Mutating a minibinder against a DUF1810 domain protein

The target is a DUF1810 domain-containing protein from Alphaproteobacteria.

Target sequence: MLQKFIDAQESVLEQVEKELVEGTKMSHWMWFIFPQLQGLGQSERSHYYGLVDLEEAKNYINHPLLGPRLIKCVNIMLKHKTGKPAEILGEVDVLKFKSCLTLFCLASTGTSFHAVFKLALTKYFNGKKDTKTLNLLKMKKIE

Starting binder sequence: MSEELRAQLIEMMVVIMMILDKYERKKASGGSDDDDDDDDDNEYSALVNKYVKNMDDDEYKGLKKDYLLIQKELQ

Nothing here is measured in a lab: the structures are predictions, and each effect is judged by how a model scores the interface.

Q: The starting binder is the first template. In its third helix, Leu69 rests against the target's Gly110 and Thr111, and Ile70 against Ser112. What do Leu69→Lys and Ile70→Leu do?

A: The candidate is predicted to bind far worse, and the template stays. The model cannot place it reliably, leaving no new contacts to read. Adding a charge and moving a side-chain branch may spoil the fit against this target loop.

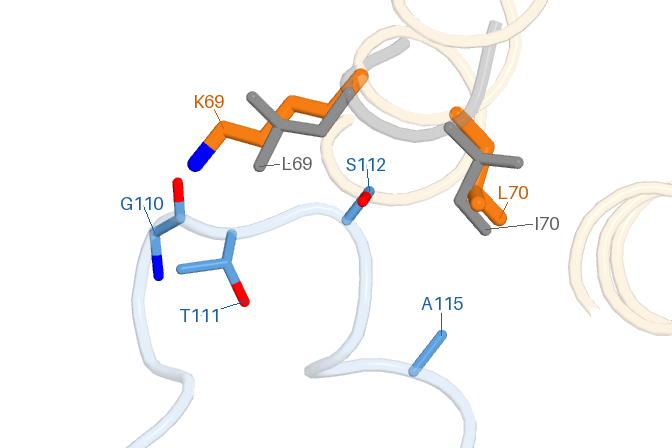
Leu69→Lys and Ile70→Leu near the target's Gly110, Thr111, Ser112 and Ala115, with old side chains gray, new ones orange and target residues blue. Each close-up shows one of several predicted models, with close polar atoms joined by dashes; the text follows the consensus of the predictions, so the two can differ.

Q: In the binder's first helix, Glu4 lies along the target's Lys72 and forms a salt bridge with it. What happens when Glu4→Ile is paired with Leu69→Phe, beside the target's Gly110 and Thr111?

A: The modelled interaction gets much weaker, so neither is kept. Phe69 reaches the same residues as leucine, while Ile4 only grazes Lys72. The missing charge pair is a plausible cause, though the bulky ring could also contribute.

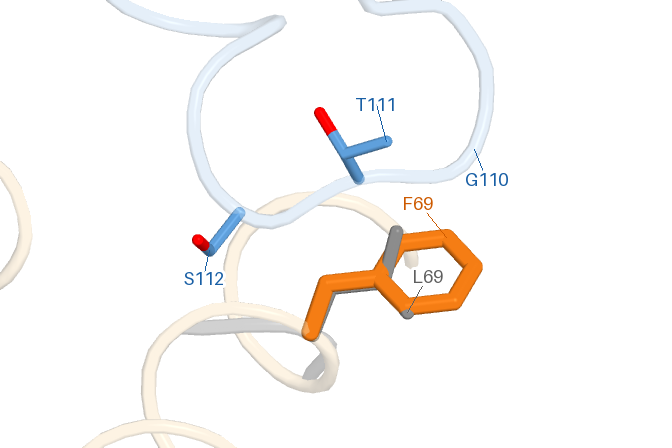
Leu69→Phe beside the target's Gly110, Thr111 and Ser112.

Q: The binder's Gln8 leans on the target's Lys72 and hydrogen-bonds to Asn75, while loop residue Asp40 has no lasting target contact. How do Gln8→Asn and Asp40→Glu fare?

A: This candidate scores above the template and replaces it. Asn8 sits against Asn75 and hydrogen-bonds to it, including through backbone, and the binder's Leu47 and Lys50 gain contact with the target's Thr122. Glu40 stays clear of the target. The shorter amide may fit Asn75 better, but the mutations are not tested apart.

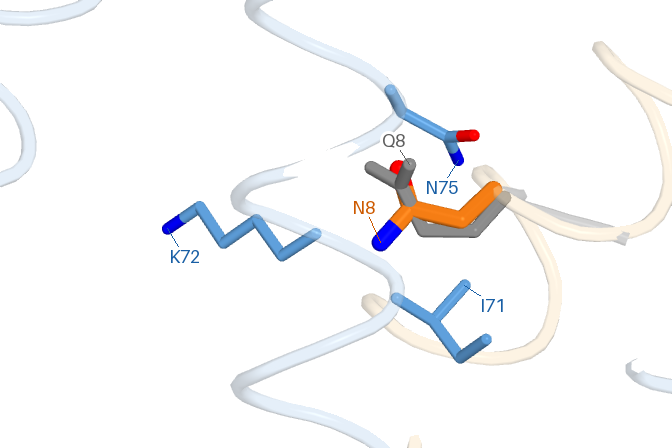
Gln8→Asn with the target's Ile71, Lys72 and Asn75.

Q: Asn8 now bonds to the target's Asn75, and Tyr51, in the binder's second helix, covers the target's Leu119 and Thr122. What about Asn8→Trp with Tyr51→His?

A: The predicted effect is negative, and the template stands. Trp8 touches Lys72 and Asn75 without the hydrogen bonds, and the binder's Leu5 leaves the target's Pro68. His51 keeps tyrosine's partners, reaches the target's Lys118 and hydrogen-bonds to Thr122. Those gains may not repay swapping a small amide for a large ring at position 8.

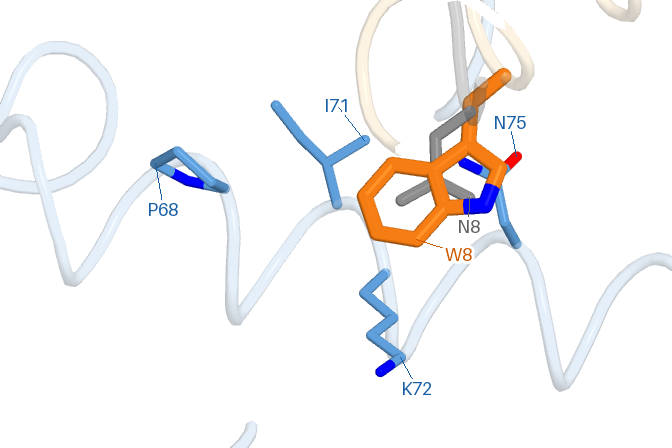
Asn8→Trp with the target's Pro68, Ile71, Lys72 and Asn75.

Q: In the binder's third helix, Asp58 makes no consistent target contact and Gly62 just brushes the target's Lys118. What comes of Asp58→Glu and Gly62→Ser?

A: The pair is predicted to bind better, and both enter the template. Ser62 hydrogen-bonds to Lys118, while Glu58 remains out of contact. The new hydroxyl is a likely contributor, although both replacements also tend to favor a helix more than the originals do.

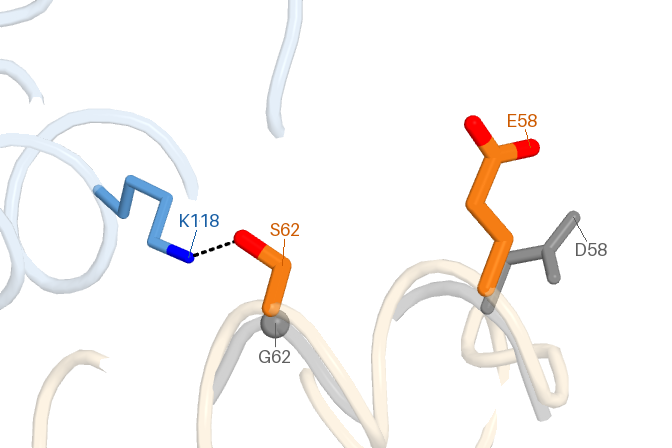
Gly62→Ser and Asp58→Glu with the target's Lys118.

Q: The binder's Leu5 nestles against the target's Pro68 and Phe113, and Glu11 forms a salt bridge with the target's Lys79. How does a candidate with Leu5→Met and Glu11→Asp compare?

A: It is inferior by the score and is dropped. Met5 adds the target's Ile71, and Asp11 keeps the bridge. However, the binder's Leu9 loses Phe113, its Tyr44 loses the target's Leu78, and its Glu4 approaches the target's like-charged Glu17. The first helix seems to settle differently, giving up useful hydrophobic contact.

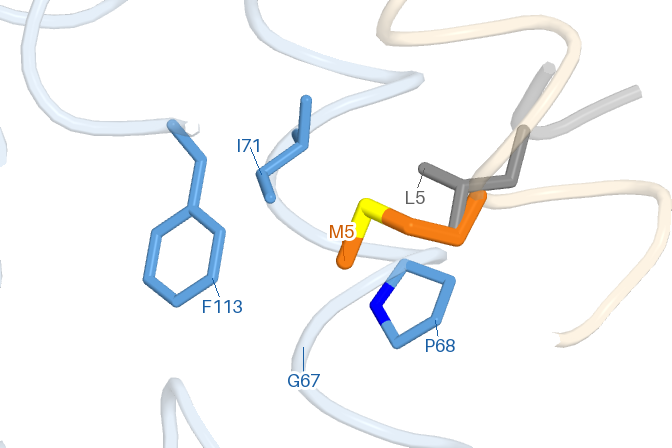
Leu5→Met with the target's Gly67, Pro68, Ile71 and Phe113.

Q: The binder's Lys50 hydrogen-bonds to the backbone of the target's Thr122 and Lys123, and to Asn126. Its Glu73 touches the target's Ser112. What follows from Lys50→Arg and Glu73→Val?

A: The modelled interaction gets weaker, leaving the template unchanged. Val73 still meets Ser112, and Arg50 still bonds to Asn126, but the backbone hydrogen bonds vanish. Lysine's compact charged tip probably suits the carbonyls at the end of this target helix better than arginine's broad, flat one.

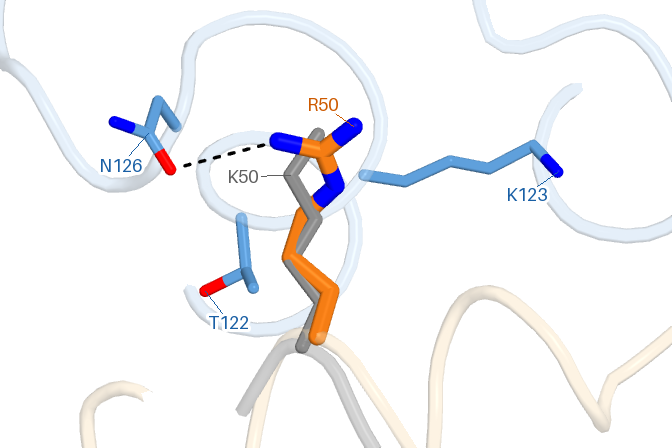
Lys50→Arg with the target's Thr122, Lys123 and Asn126.

Q: Val15 of the binder contacts the target's Leu119, while Asn54 has no regular partner on the target. Do Val15→Ile and Asn54→Leu make a difference?

A: The candidate scores about level with the template and is not adopted. Ile15 keeps the Leu119 contact, and Leu54 reaches the target's Asn126. Position 15 seems to tolerate an extra carbon, and a leucine against a polar amide may offer little.

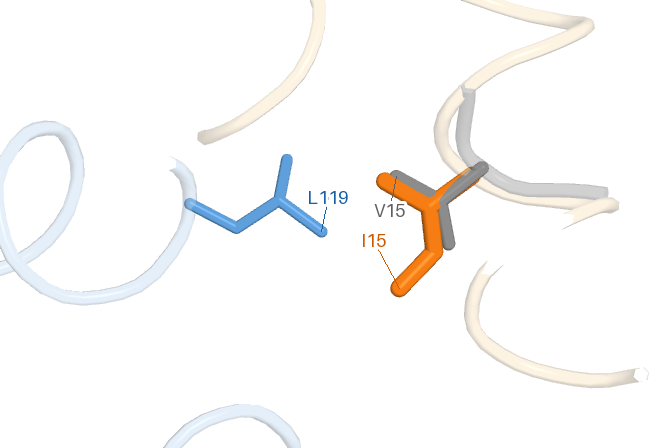
Val15→Ile beside the target's Leu119.

Q: The binder's Glu59 forms a salt bridge with the target's Lys118, and Lys50 bonds to the target's Thr122, Lys123 and Asn126. What is the result of Lys50→Leu with Glu59→Arg?

A: The score falls far below the template's, and both are discarded. Leu50 touches only Lys123, Arg59 finds no stable partner, and the binder's Val15 and Leu47 lose the target's Leu119. Leucine's side chain cannot donate hydrogen bonds, and arginine cannot pair with a lysine, so either loss could loosen this region.

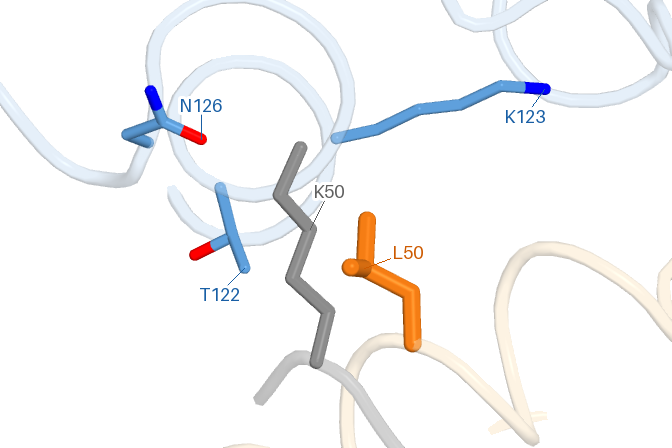
Lys50→Leu with the target's Thr122, Lys123 and Asn126.

Q: Glu11 pairs with the target's Lys79, and Ile70 lies against the target's Ser112. What if the binder takes Glu11→Asp and Ile70→Gln?

A: It is predicted to bind much worse, so the template holds. Asp11 retains the salt bridge, and Gln70 keeps touching Ser112 while adding a hydrogen bond to its backbone. The contacts do not explain the drop. Glu11→Asp came with a smaller loss earlier, which casts some suspicion on replacing isoleucine.

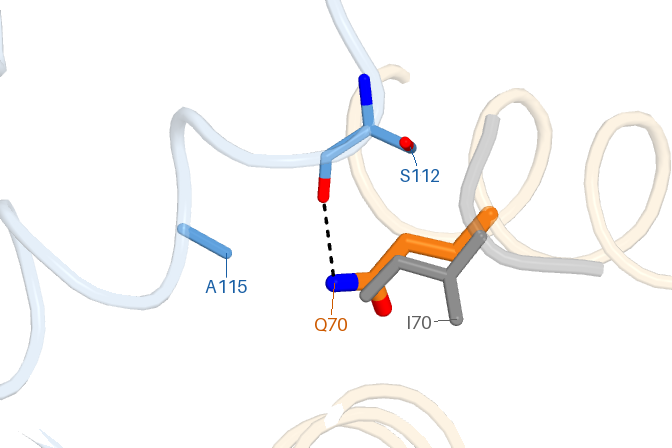
Ile70→Gln with the target's Ser112 and Ala115.

Q: Glu43, in a binder loop, makes only glancing contact with the target's Lys79, while Glu59 pairs with the target's Lys118. How do Glu43→Arg and Glu59→Lys play out?

A: The predicted effect is strongly negative, and neither is carried forward. No dependable binding arrangement emerges. Both mutations put positive charge near a target lysine, so repulsion is a reasonable guess, consistent with the earlier Arg59 candidate.

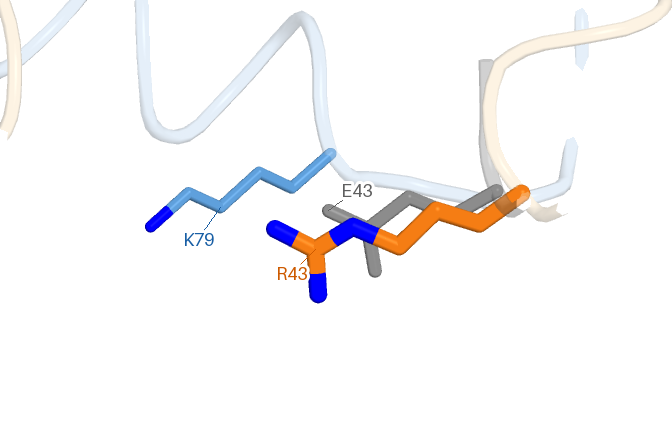
Glu43→Arg near the target's Lys79, with the candidate laid onto the template's pose.

Q: With the binder's Asn8 hydrogen-bonded to the target's Asn75, and Ile70 against the target's Ser112, what do Asn8→Thr and Ile70→His bring?

A: This candidate is far inferior by the score and is set aside. Thr8 touches Asn75 without bonding to it, and His70 spreads onto the target's Thr111. The binder shifts, and its Asp66 loses a hydrogen bond to the target's His114. Threonine may be a poor substitute for the amide, or the ring may push the third helix out of place.

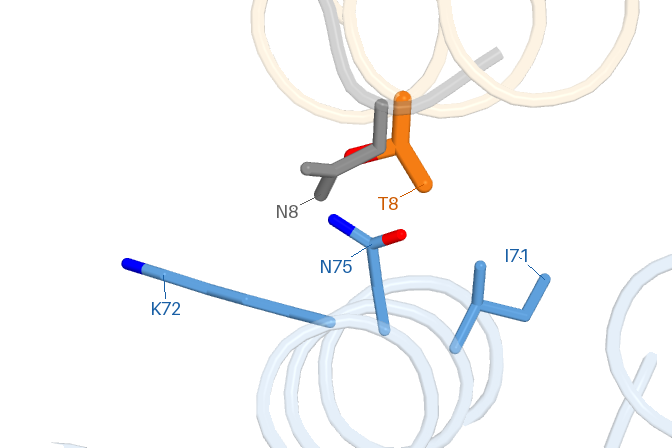
Asn8→Thr with the target's Ile71, Lys72 and Asn75.

Q: The binder's Asp66 hydrogen-bonds to the target's His114, touches Ala115 and forms a salt bridge with Lys118. What happens when Asp66→Asn joins Asn8→Gly, at the contact with the target's Asn75?

A: The modelled interaction becomes far weaker, and the template is retained. The model is unsure where this binder sits. Asparagine removes the charge facing Lys118, while glycine removes the amide facing Asn75 and can destabilize a helix. Either could account for the result.

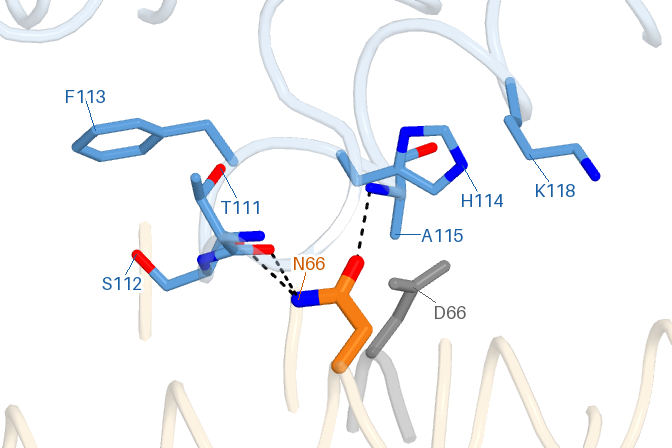
Asp66→Asn with the target's loop and helix residues from Thr111 to Ala115, plus Lys118.

Q: In the binder's first helix, Glu11 has its salt bridge with the target's Lys79, and Ile16 rests on the target's Ala115. How do Glu11→Ile and Ile16→Val turn out?

A: The candidate is superior by the score and becomes the template. Ile11 has no persistent target contact, and Val16 only skims Ala115 and Leu119, so the contacts offer no explanation for the gain. The Lys79 salt bridge appears dispensable, at least in this combination.

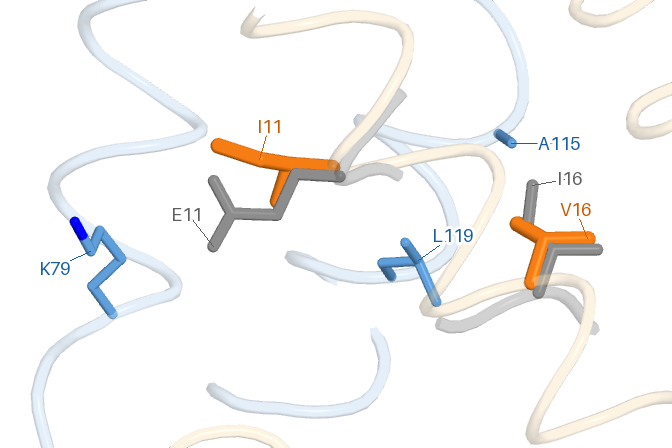
Ile16→Val and Glu11→Ile with the target's Lys79, Ala115 and Leu119.

Q: The binder's Glu4 pairs with and lies along the target's Lys72, and Leu5 spans the target's Pro68 and Phe113. What does shortening both, with Glu4→Asp and Leu5→Val, do?

A: The result is predicted to bind worse, and the template stays. Asp4 preserves the salt bridge but no longer lies along the lysine. Val5 keeps Pro68 and loses Phe113, probably because it is too short to reach both.

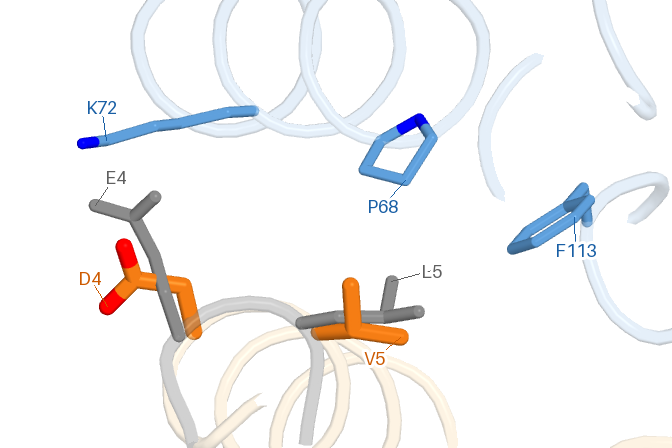
Leu5→Val and Glu4→Asp with the target's Pro68, Lys72 and Phe113.

Q: Glu4 faces the target's Lys72, and Lys50 bonds to the target's Thr122, Lys123 and Asn126. What if the binder's charges are reversed with Glu4→Arg and Lys50→Glu?

A: The candidate scores far below the template and is not kept. Arg4 finds a salt bridge with the target's Glu17, but also sits close to the positive Lys72. Glu50 hardly reaches Thr122 and Asn126. A carboxylate cannot donate hydrogen bonds to backbone carbonyls, so both reversals look unfavorable.

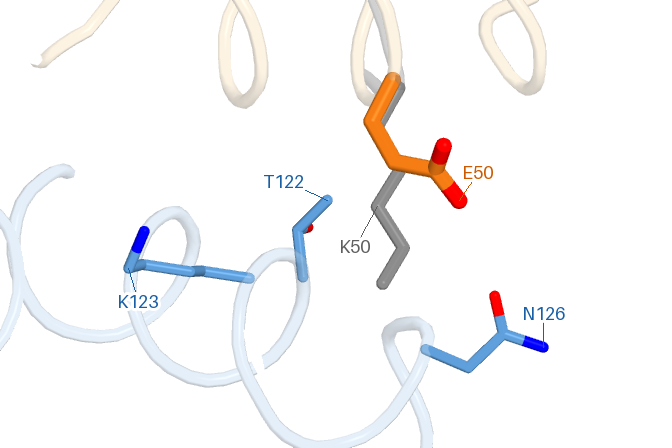
Lys50→Glu with the target's Thr122, Lys123 and Asn126.

Q: The binder's Glu4 pairs with the target's Lys72, and its Glu73 touches the target's Ser112. What is the effect of Glu4→Asp with Glu73→Lys?

A: The predicted effect is roughly neutral, and the template is unchanged. Asp4 holds the salt bridge, and Lys73 still touches Ser112. Unless the two offset each other, both are tolerated, which points to Leu5→Val as the likelier cost in the earlier Asp4 candidate.

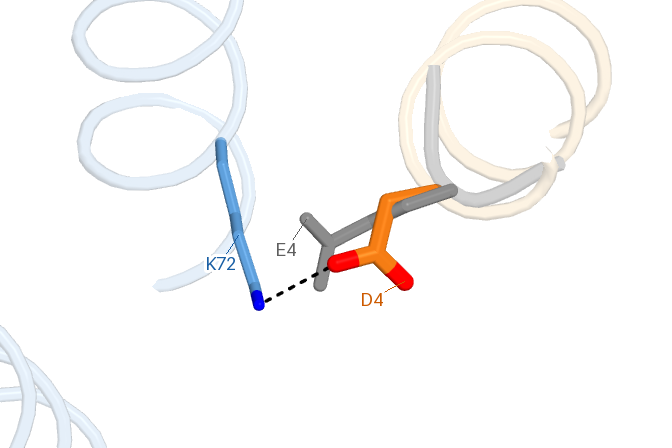
Glu4→Asp beside the target's Lys72.

The best design overall carries Gln8→Asn, Glu11→Ile, Ile16→Val, Asp40→Glu, Asp58→Glu and Gly62→Ser. It is predicted to bind far better than the start, with a confidently modelled interface.

Final binder sequence: MSEELRANLIIMMVVVMMILDKYERKKASGGSDDDDDDDEDNEYSALVNKYVKNMDDEEYKSLKKDYLLIQKELQ

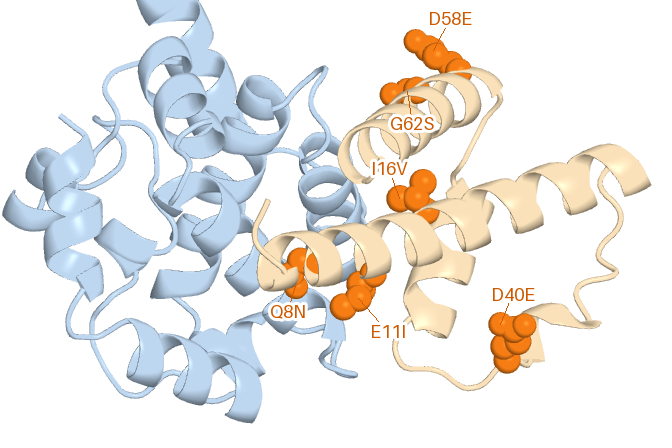
The final complex, with the target pale blue, the binder pale orange and side chains that differ from the start as orange spheres.

What does this target want? Because the mutations come in pairs, preferences at single positions are inferences. In the binder's first helix, the predictions favor an acid at 4 for the target's Lys72, leucine at 5 to span Pro68 and Phe113, and asparagine at 8 for Asn75. The binder's Leu9, Met12 and Val15 add hydrophobic contact with the target's Phe113, Val116 and Leu119, while position 11 needs no charge.

In the second helix, Tyr44, Leu47 and Tyr51 cover the target surface around Leu78, Leu119 and Thr122. Lysine is favored at 50, where it bonds to the backbone of the target's Thr122 and Lys123, and to Asn126. In the third helix, the predictions favor Glu59, Ser62 and Asp66 around the target's Lys118, with Leu69 and Ile70 against the target loop from Gly110 to Ser112. Position 73 seems to accept either charge.

The predictions argue against positive charge facing the target's Lys72 or Lys118, against losing the acid at 4 or 66, and against the replacements tried for the binder's Leu5, Asn8, Lys50, Leu69 and Ile70, even where these add contacts.